Fitting a minibinder to a pilus assembly protein

How can a small, soluble protein cover a long, greasy surface that gives way to polar and charged groups? That is the problem posed by this site on a pilus assembly protein from Planctomycetota. All structures and binding effects here are computed, and none is measured.

The target sequence: MAVVSPLLFAMLFGIIEYGWVFSVRQTLTTAAREGARLASLPGSSESQVQQRVNEVVGPLGLAGVVRTQLTRSTIDEPTENLRVWVHYGDVTLVGQFFGSTNFNLEAVCSMRKEGMD

The starting binder, with 93 residues in three helices: SIEALKELVEKVAEEMEKDPEEVKEIFLKLLEIIYKAHLKAVEKSGDDDDDDDEDDAAERAAIKKIVEINYKIQKKLLEIVSDILIKVAEEQQ

The two are predicted to dock like this:
Amino acid sequence: MAVVSPLLFAMLFGIIEYGWVFSVRQTLTTAAREGARLASLPGSSESQVQQRVNEVVGPLGLAGVVRTQLTRSTIDEPTENLRVWVHYGDVTLVGQFFGSTNFNLEAVCSMRKEGMD
Amino acid sequence: SIEALKELVEKVAEEMEKDPEEVKEIFLKLLEIIYKAHLKAVEKSGDDDDDDDEDDAAERAAIKKIVEINYKIQKKLLEIVSDILIKVAEEQQ
Repeated sequence: MAVVSPLLFAMLFGIIEYGWVFSVRQTLTTAAREGARLASLPGSSESQVQQRVNEVVGPLGLAGVVRTQLTRSTIDEPTENLRVWVHYGDVTLVGQFFGSTNFNLEAVCSMRKEGMD
Repeated sequence: SIEALKELVEKVAEEMEKDPEEVKEIFLKLLEIIYKAHLKAVEKSGDDDDDDDEDDAAERAAIKKIVEINYKIQKKLLEIVSDILIKVAEEQQ
């Protein structure tokens, strides 16, 4: 039994998981930006922000696992802050073979609320 | 879907010692599915507005190019490692 074959399989799984995690992280970043942009508009609701995040992440199949936390602006802090994340264990493709750890893939975006001048 | 991707990964596990050509095909299929889904997510970020700022359109185009470059790099790496695996399997016959 050659030691090379298990290493080659680990490399193949690693290439796939790395690319998948890259796609998930980039998509969360876009969702956070899009959600924060919507949150910055007058009259936007938290449910509208959540729906926009779900639309952006939908093609990757993340709508059922994505989580959001919107921190609304105040007079003293005139920024909307949107945190968007998934638990790594919910999205890993190879976790059934290598285990998964307790951490999140996360993106955060802040935008100044319009009309706070 | 994530479940569909996980099913393809399970199929790789079934074929690992039996058919390295099939393993290569499944990994390339996985990569292509992820790439297409990622591009669709980038397109969703711009769906609502034809009057987007030129800076937003340029940013979206830059993201698409990064996604394409990563796909091309990953595909080359997958092909190299898979072809080595196939060679190793043939030498053990």

The binder's first helix lies against target Phe13, Trp20 and Phe97, its second runs past Trp20 toward Pro59, and its third follows the target from Arg33 back to Leu8. Each candidate edits the binder's parent sequence, the best so far, and is compared with it.

How do arginine in place of Lys6 and leucine in place of Gln74 change affinity for the target? They probably raise it. Lys6 only grazes a target loop, whereas arginine's branched tip hydrogen-bonds to the backbone of target Gly89, Asp90 and Thr92. Leu74 gives up glutamine's hydrogen bond to target Ile15 but sets a nonpolar side chain against both Ile15 and Tyr18. Either could help, and both enter the parent sequence.

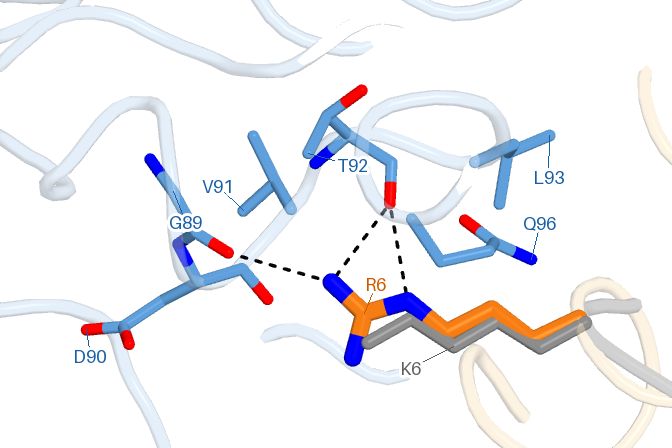
Arginine in place of Lys6 near target Gly89, Asp90 and Thr92, with the old side chain gray, the new one orange and target residues blue. These views use one predicted model apiece and draw its polar contacts as dashes; the description keeps to bonds found in a majority of the models.

Is the candidate with glutamine in place of Ile34, aspartate in place of Ala37 and methionine in place of Glu59 predicted to strengthen or weaken binding? It is predicted to weaken it greatly, and no reliable complex emerges. In the parent, Ile34 rests on target Trp20 and Glu59 pairs with target Arg33. Asp37 would bring charge near the nonpolar target residues Pro59 and Leu60, a possible cost, but the edits cannot be separated.

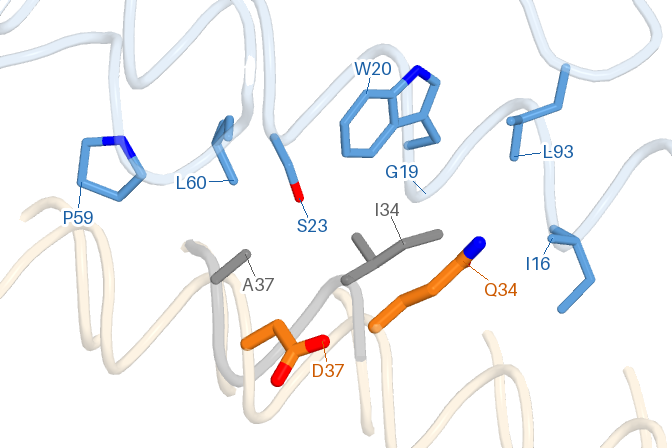
Glutamine in place of Ile34 and aspartate in place of Ala37, with target Trp20, Pro59 and Leu60.

I'm curious: do aspartate in place of His38, isoleucine in place of Leu74 and methionine in place of Leu78 hold the target more firmly? No, far less firmly by prediction, again without a trustworthy arrangement. The two leucines cover target Ile15 and its neighbors, and their replacements remain nonpolar. Suspicion falls more on losing His38, which lies against target Phe22 and hydrogen-bonds to Ser23 and Gln26. A short, charged aspartate is unlikely to do both jobs.

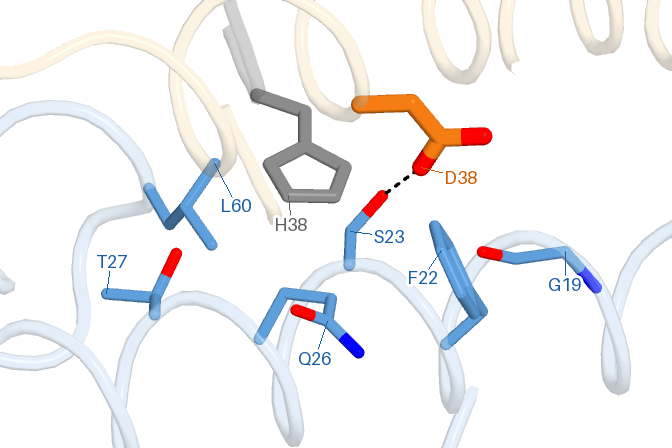
Aspartate in place of His38, with target Phe22, Ser23 and Gln26.

Gain, loss or no change from alanine in place of each of Glu10, Ser45 and Asp47? Essentially no change is predicted, so the parent stays. Ala45 settles against target Glu34 and Val56, which serine hardly engages, and its backbone bonds to target Arg52. Ala10 loses a hydrogen bond to target Gln96, and Ala47 loses a faint contact with Arg52. These small effects may cancel.

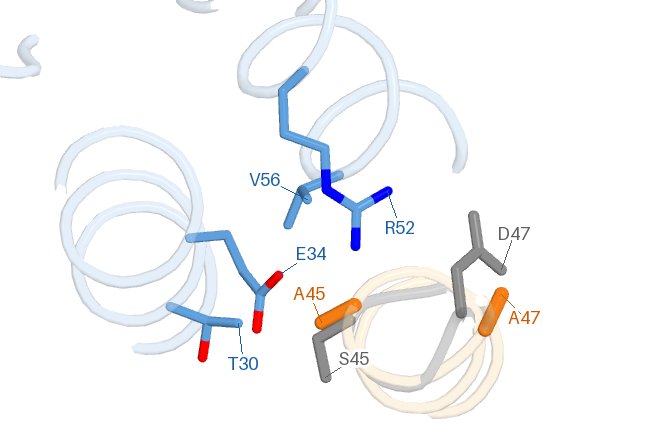
Alanine in place of Ser45 and Asp47, with target Glu34, Arg52 and Val56.

What do isoleucine in place of Val42 and valine in place of Asn70 do to affinity? They probably lower it sharply, leaving the binder without a dependable placement. In the parent, Val42 brushes target Gln26 and Asn70 lies against target Phe22. Both edits add nonpolar character, so greasiness alone is evidently insufficient, but the contacts do not explain the loss.

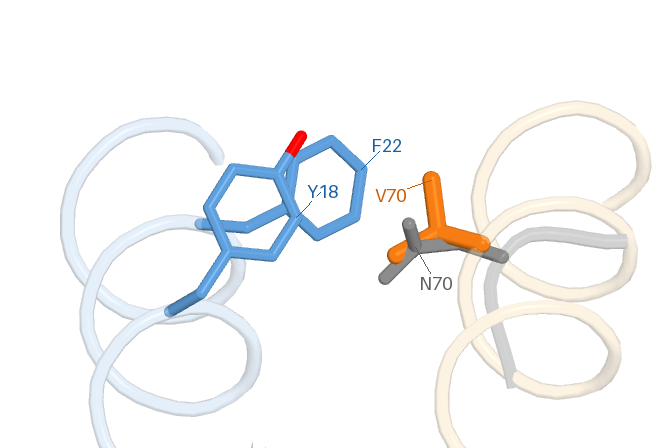
Valine in place of Asn70, laid onto the earlier design's pose, with target Tyr18 and Phe22.

Should asparagine in place of His38 and proline in place of Asp51 strengthen or weaken binding? They are predicted to weaken it. Asn38 keeps the hydrogen bonds to target Ser23 and Gln26 but loses the ring's packing against Phe22 and Gln26. Position 51 makes no lasting target contact either way. Histidine's shape therefore seems to matter, although proline could also disturb the binder's loop.

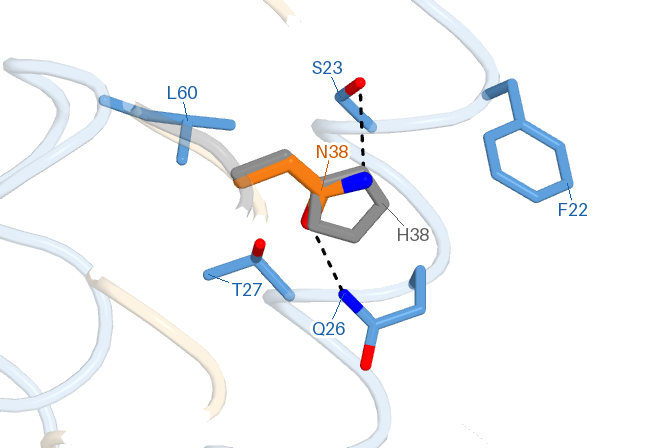
Asparagine in place of His38, with target Phe22, Ser23 and Gln26.

Is the target held more firmly with lysine in place of Ile2, valine in place of Met16 and isoleucine in place of Lys40? No, the predicted hold is much weaker. Lys2 leaves target Trp20 and Val91, and the shorter Val16 keeps target Phe9 but loses Phe13. Ile40 still meets target Pro59. Binder Leu5 and Arg6 also shed contacts, suggesting that the first helix loosens.

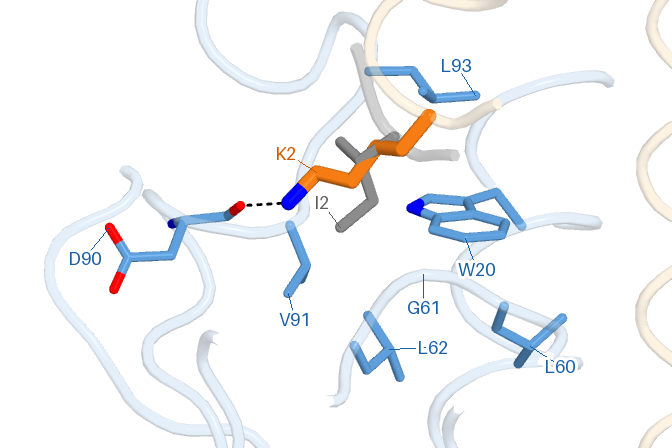
Lysine in place of Ile2, with target Trp20, Val91 and Leu93.

Gain, loss or no change from alanine in place of Phe27, glutamine in place of Ile34 and alanine in place of Ser45? A predicted gain, and all three enter the parent sequence. Gln34 still lies against target Trp20 and adds hydrogen bonds to the backbone of Ile16 and Trp20. Ala27 gives up most of phenylalanine's contact with target Leu12, Phe13 and Ile16, but binder Ala13 and Met16 now reach Phe13 and Leu12, perhaps using the freed space. Ala45 again meets target Glu34 and Val56. No edit earns sole credit, though Gln34 evidently need not cause the collapse seen with Asp37 and Met59.

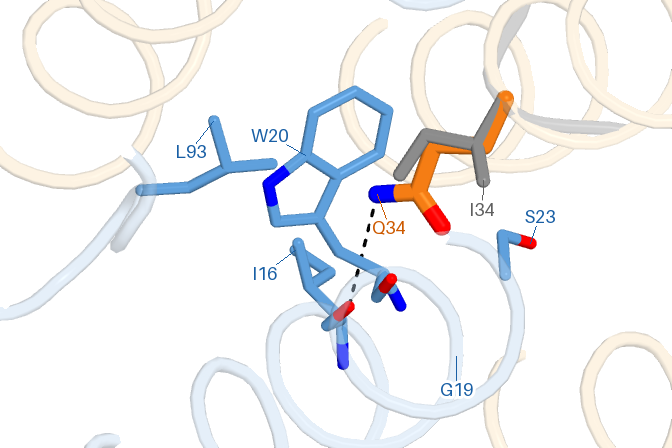
Glutamine in place of Ile34, with target Ile16, Gly19 and Trp20.

How does affinity respond to tyrosine in place of Val12, methionine in place of Lys40 and tyrosine in place of Leu77? It probably falls steeply. Tyr12 keeps target Phe13, adds Leu12 and bonds to the backbone of Phe9, but binder Ala13 and Met16 lose their newly gained contacts, which suggests crowding. Tyr77 retains little of leucine's contact with target Ile15, while Met40 stays on target Pro59.

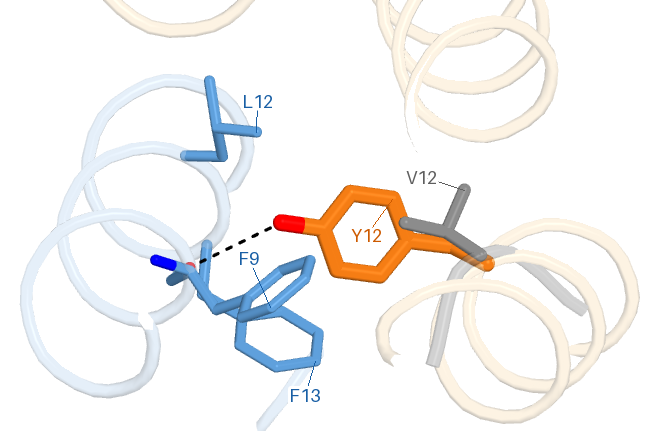
Tyrosine in place of Val12, with target Phe9, Leu12 and Phe13.

Are alanine in place of Glu10 and proline in place of Asp50 predicted to strengthen or weaken binding? Neither; predicted binding stays about the same, and so does the parent. Both glutamate and alanine at position 10 merely skim target Gln96 and Phe97, and position 50 has no persistent partner, so little seems to be at stake.

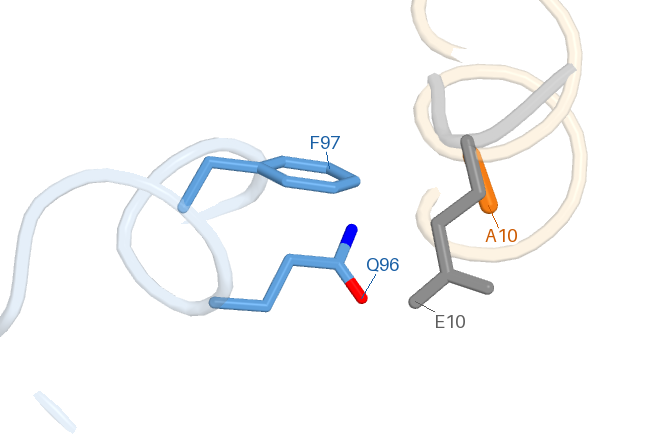
Alanine in place of Glu10, with target Gln96 and Phe97.

I wonder whether isoleucine in place of Val9 and glutamine in place of Glu10 leave the target bound more firmly? No, about as firmly in the model, and neither is kept. Isoleucine's extra carbon adds target Ile16 and Val94 to valine's partners, Phe13, Leu93 and Phe97. Meanwhile binder Gln34 loses a hydrogen bond and Ala13 slips off target Phe13, possibly offsetting that. Gln10 remains peripheral.

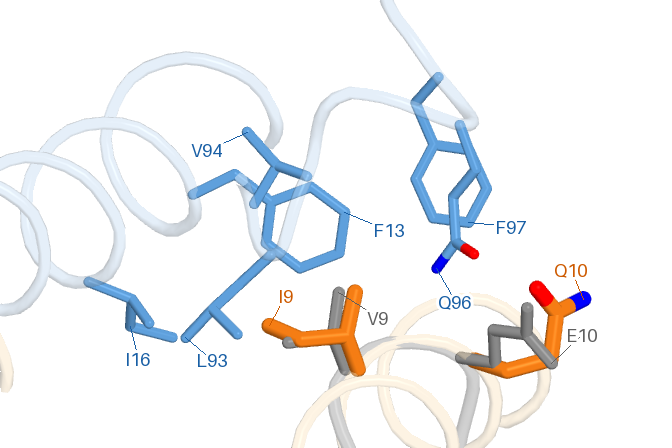
Isoleucine in place of Val9 and glutamine in place of Glu10, with target Phe13, Ile16, Val94 and Phe97.

Gain, loss or no change from alanine in place of Asp56, glutamine in place of Glu59 and glutamate in place of Gln92? No appreciable change is expected, and the parent stands. Gln59 forfeits the salt bridge to target Arg33, Ala56 drops a slight contact with target Arg37, and Glu92 only grazes target Met1 and Val3. The salt bridge appears dispensable here, perhaps because water competes for such pairs.

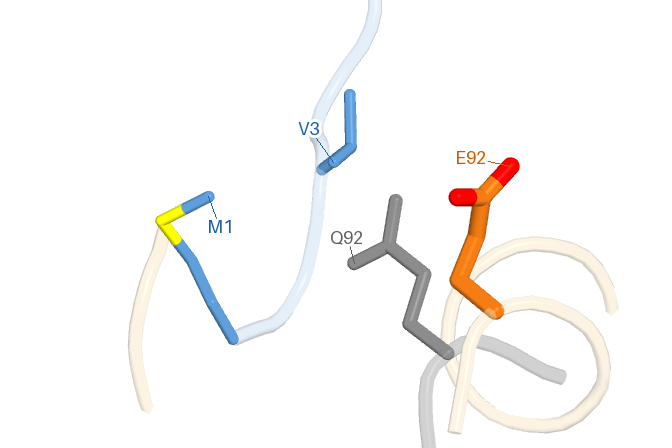
Glutamate in place of Gln92, with target Met1 and Val3.

How do phenylalanine in place of Leu5, methionine in place of Lys40 and arginine in place of Leu77 change affinity? They probably leave it much as it is, and none is adopted. Each keeps its target partners: Trp20 and Leu93 for position 5, Pro59 for 40, and Ile15 for 77, where arginine's hydrocarbon stem may substitute for leucine. Binder Ile2 gains contacts, while Gln34 loses both hydrogen bonds to the target backbone.

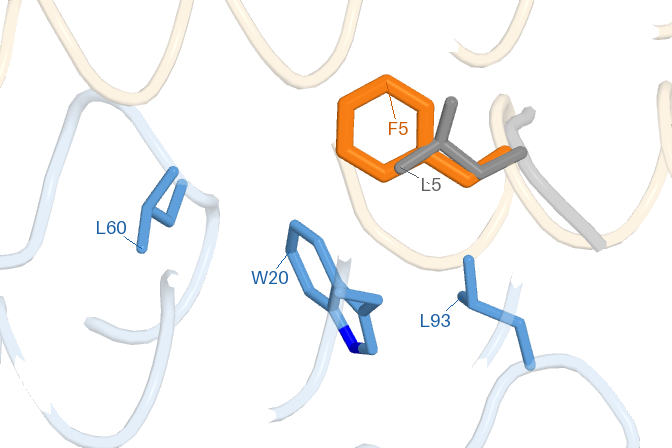
Phenylalanine in place of Leu5, with target Trp20, Leu60 and Leu93.

Is the candidate with tyrosine in place of Ala27 and phenylalanine in place of Leu74 predicted to strengthen or weaken binding? It is predicted to weaken it severely. Tyr27 fills the space beside target Leu12, Phe13 and Ile16 and bonds to the Phe13 backbone, while Phe74 trades target Ile15 for Gly19. Binder Ala13 loses Phe13, and Gln34 loses both backbone bonds. Since earlier parents accommodate Phe27, a ring there is not enough to explain this; the hydroxyl or the added bulk at 74 may shift the helices.

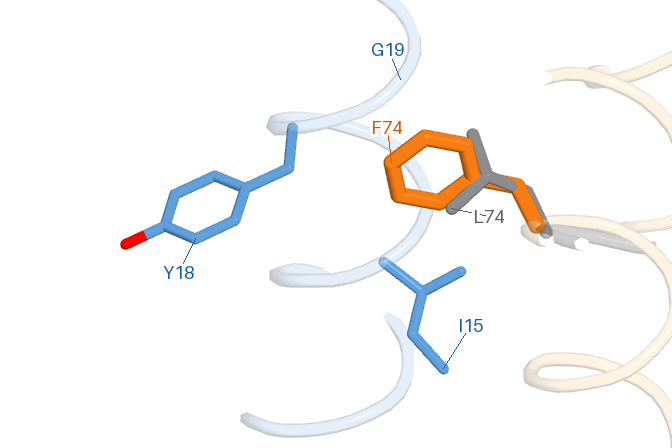
Phenylalanine in place of Leu74, with target Ile15, Tyr18 and Gly19.

Would asparagine in place of Ile2, asparagine in place of Ala37 and glutamate in place of Asp50 hold the target more firmly? No, about equally by prediction, so the parent remains. Asn2 loses target Val91 but, unlike lysine, stays on Trp20. Asn37, like alanine, only brushes target Pro59 and Leu60, and Glu50 finds no steady partner. Positions 2 and 37 thus seem to accept neutral polar groups.

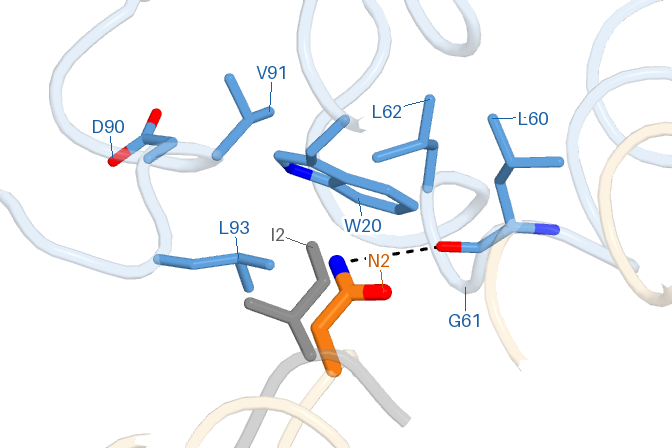
Asparagine in place of Ile2, with target Trp20, Val91 and Leu93.

Gain, loss or no change from phenylalanine in place of Leu5, tryptophan in place of Val9 and aspartate in place of Glu59? A large predicted loss. Trp9 reaches target Ile16 and Val94 but abandons Phe13 and Phe97, and binder Val12 also loses Phe13. Phe5 keeps leucine's partners, while the shorter Asp59 misses target Arg33. Because Phe5 and a broken salt bridge are tolerated in other candidates, tryptophan's bulk is the likeliest cause.

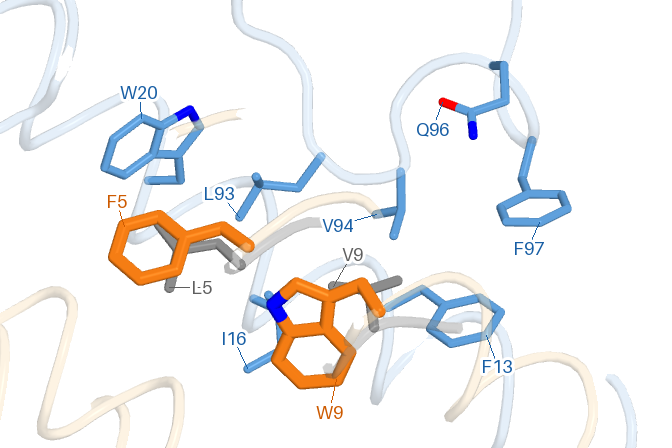
Tryptophan in place of Val9 and phenylalanine in place of Leu5, with target Phe13, Trp20, Leu93 and Phe97.

The best design carries Arg6, Ala27, Gln34, Ala45 and Leu74. It is predicted to bind better than the starting binder, through a confidently modelled interface.

Its sequence: SIEALRELVEKVAEEMEKDPEEVKEIALKLLEIQYKAHLKAVEKAGDDDDDDDEDDAAERAAIKKIVEINYKILKKLLEIVSDILIKVAEEQQ

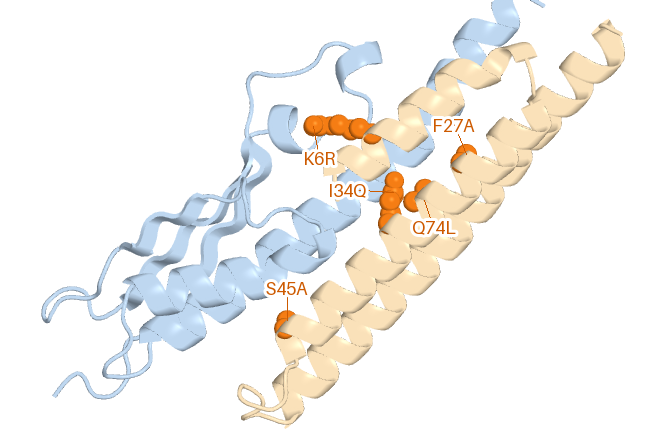
The final complex, with the target pale blue, the binder pale orange and side chains that differ from the start as orange spheres.

What does this target want from a binder? The predictions favor modest nonpolar side chains along its greasy helix: valine or isoleucine at binder position 9, Val12 and Ala13 around target Phe13, a neighboring Ala27, Met16 reaching target Phe9 and Leu12, and leucines at 74 and 78 over target Ile15. They also favor well-placed polar groups: Arg6 at the target's loop backbone, Gln34 beside target Trp20, and especially His38, which both packs and hydrogen-bonds. Binder Asn70 is best retained against target Phe22, and Ala45 fits beside target Val56.

Binder positions 10 and 50 and the salt bridge from Glu59 appear to matter less. Although every candidate combines edits, the predictions argue against large rings at 9, 12 and 74, tyrosine at 27, charge at 2 and 37, and replacing His38. They favor side chains that fit without displacing their neighbors' contacts.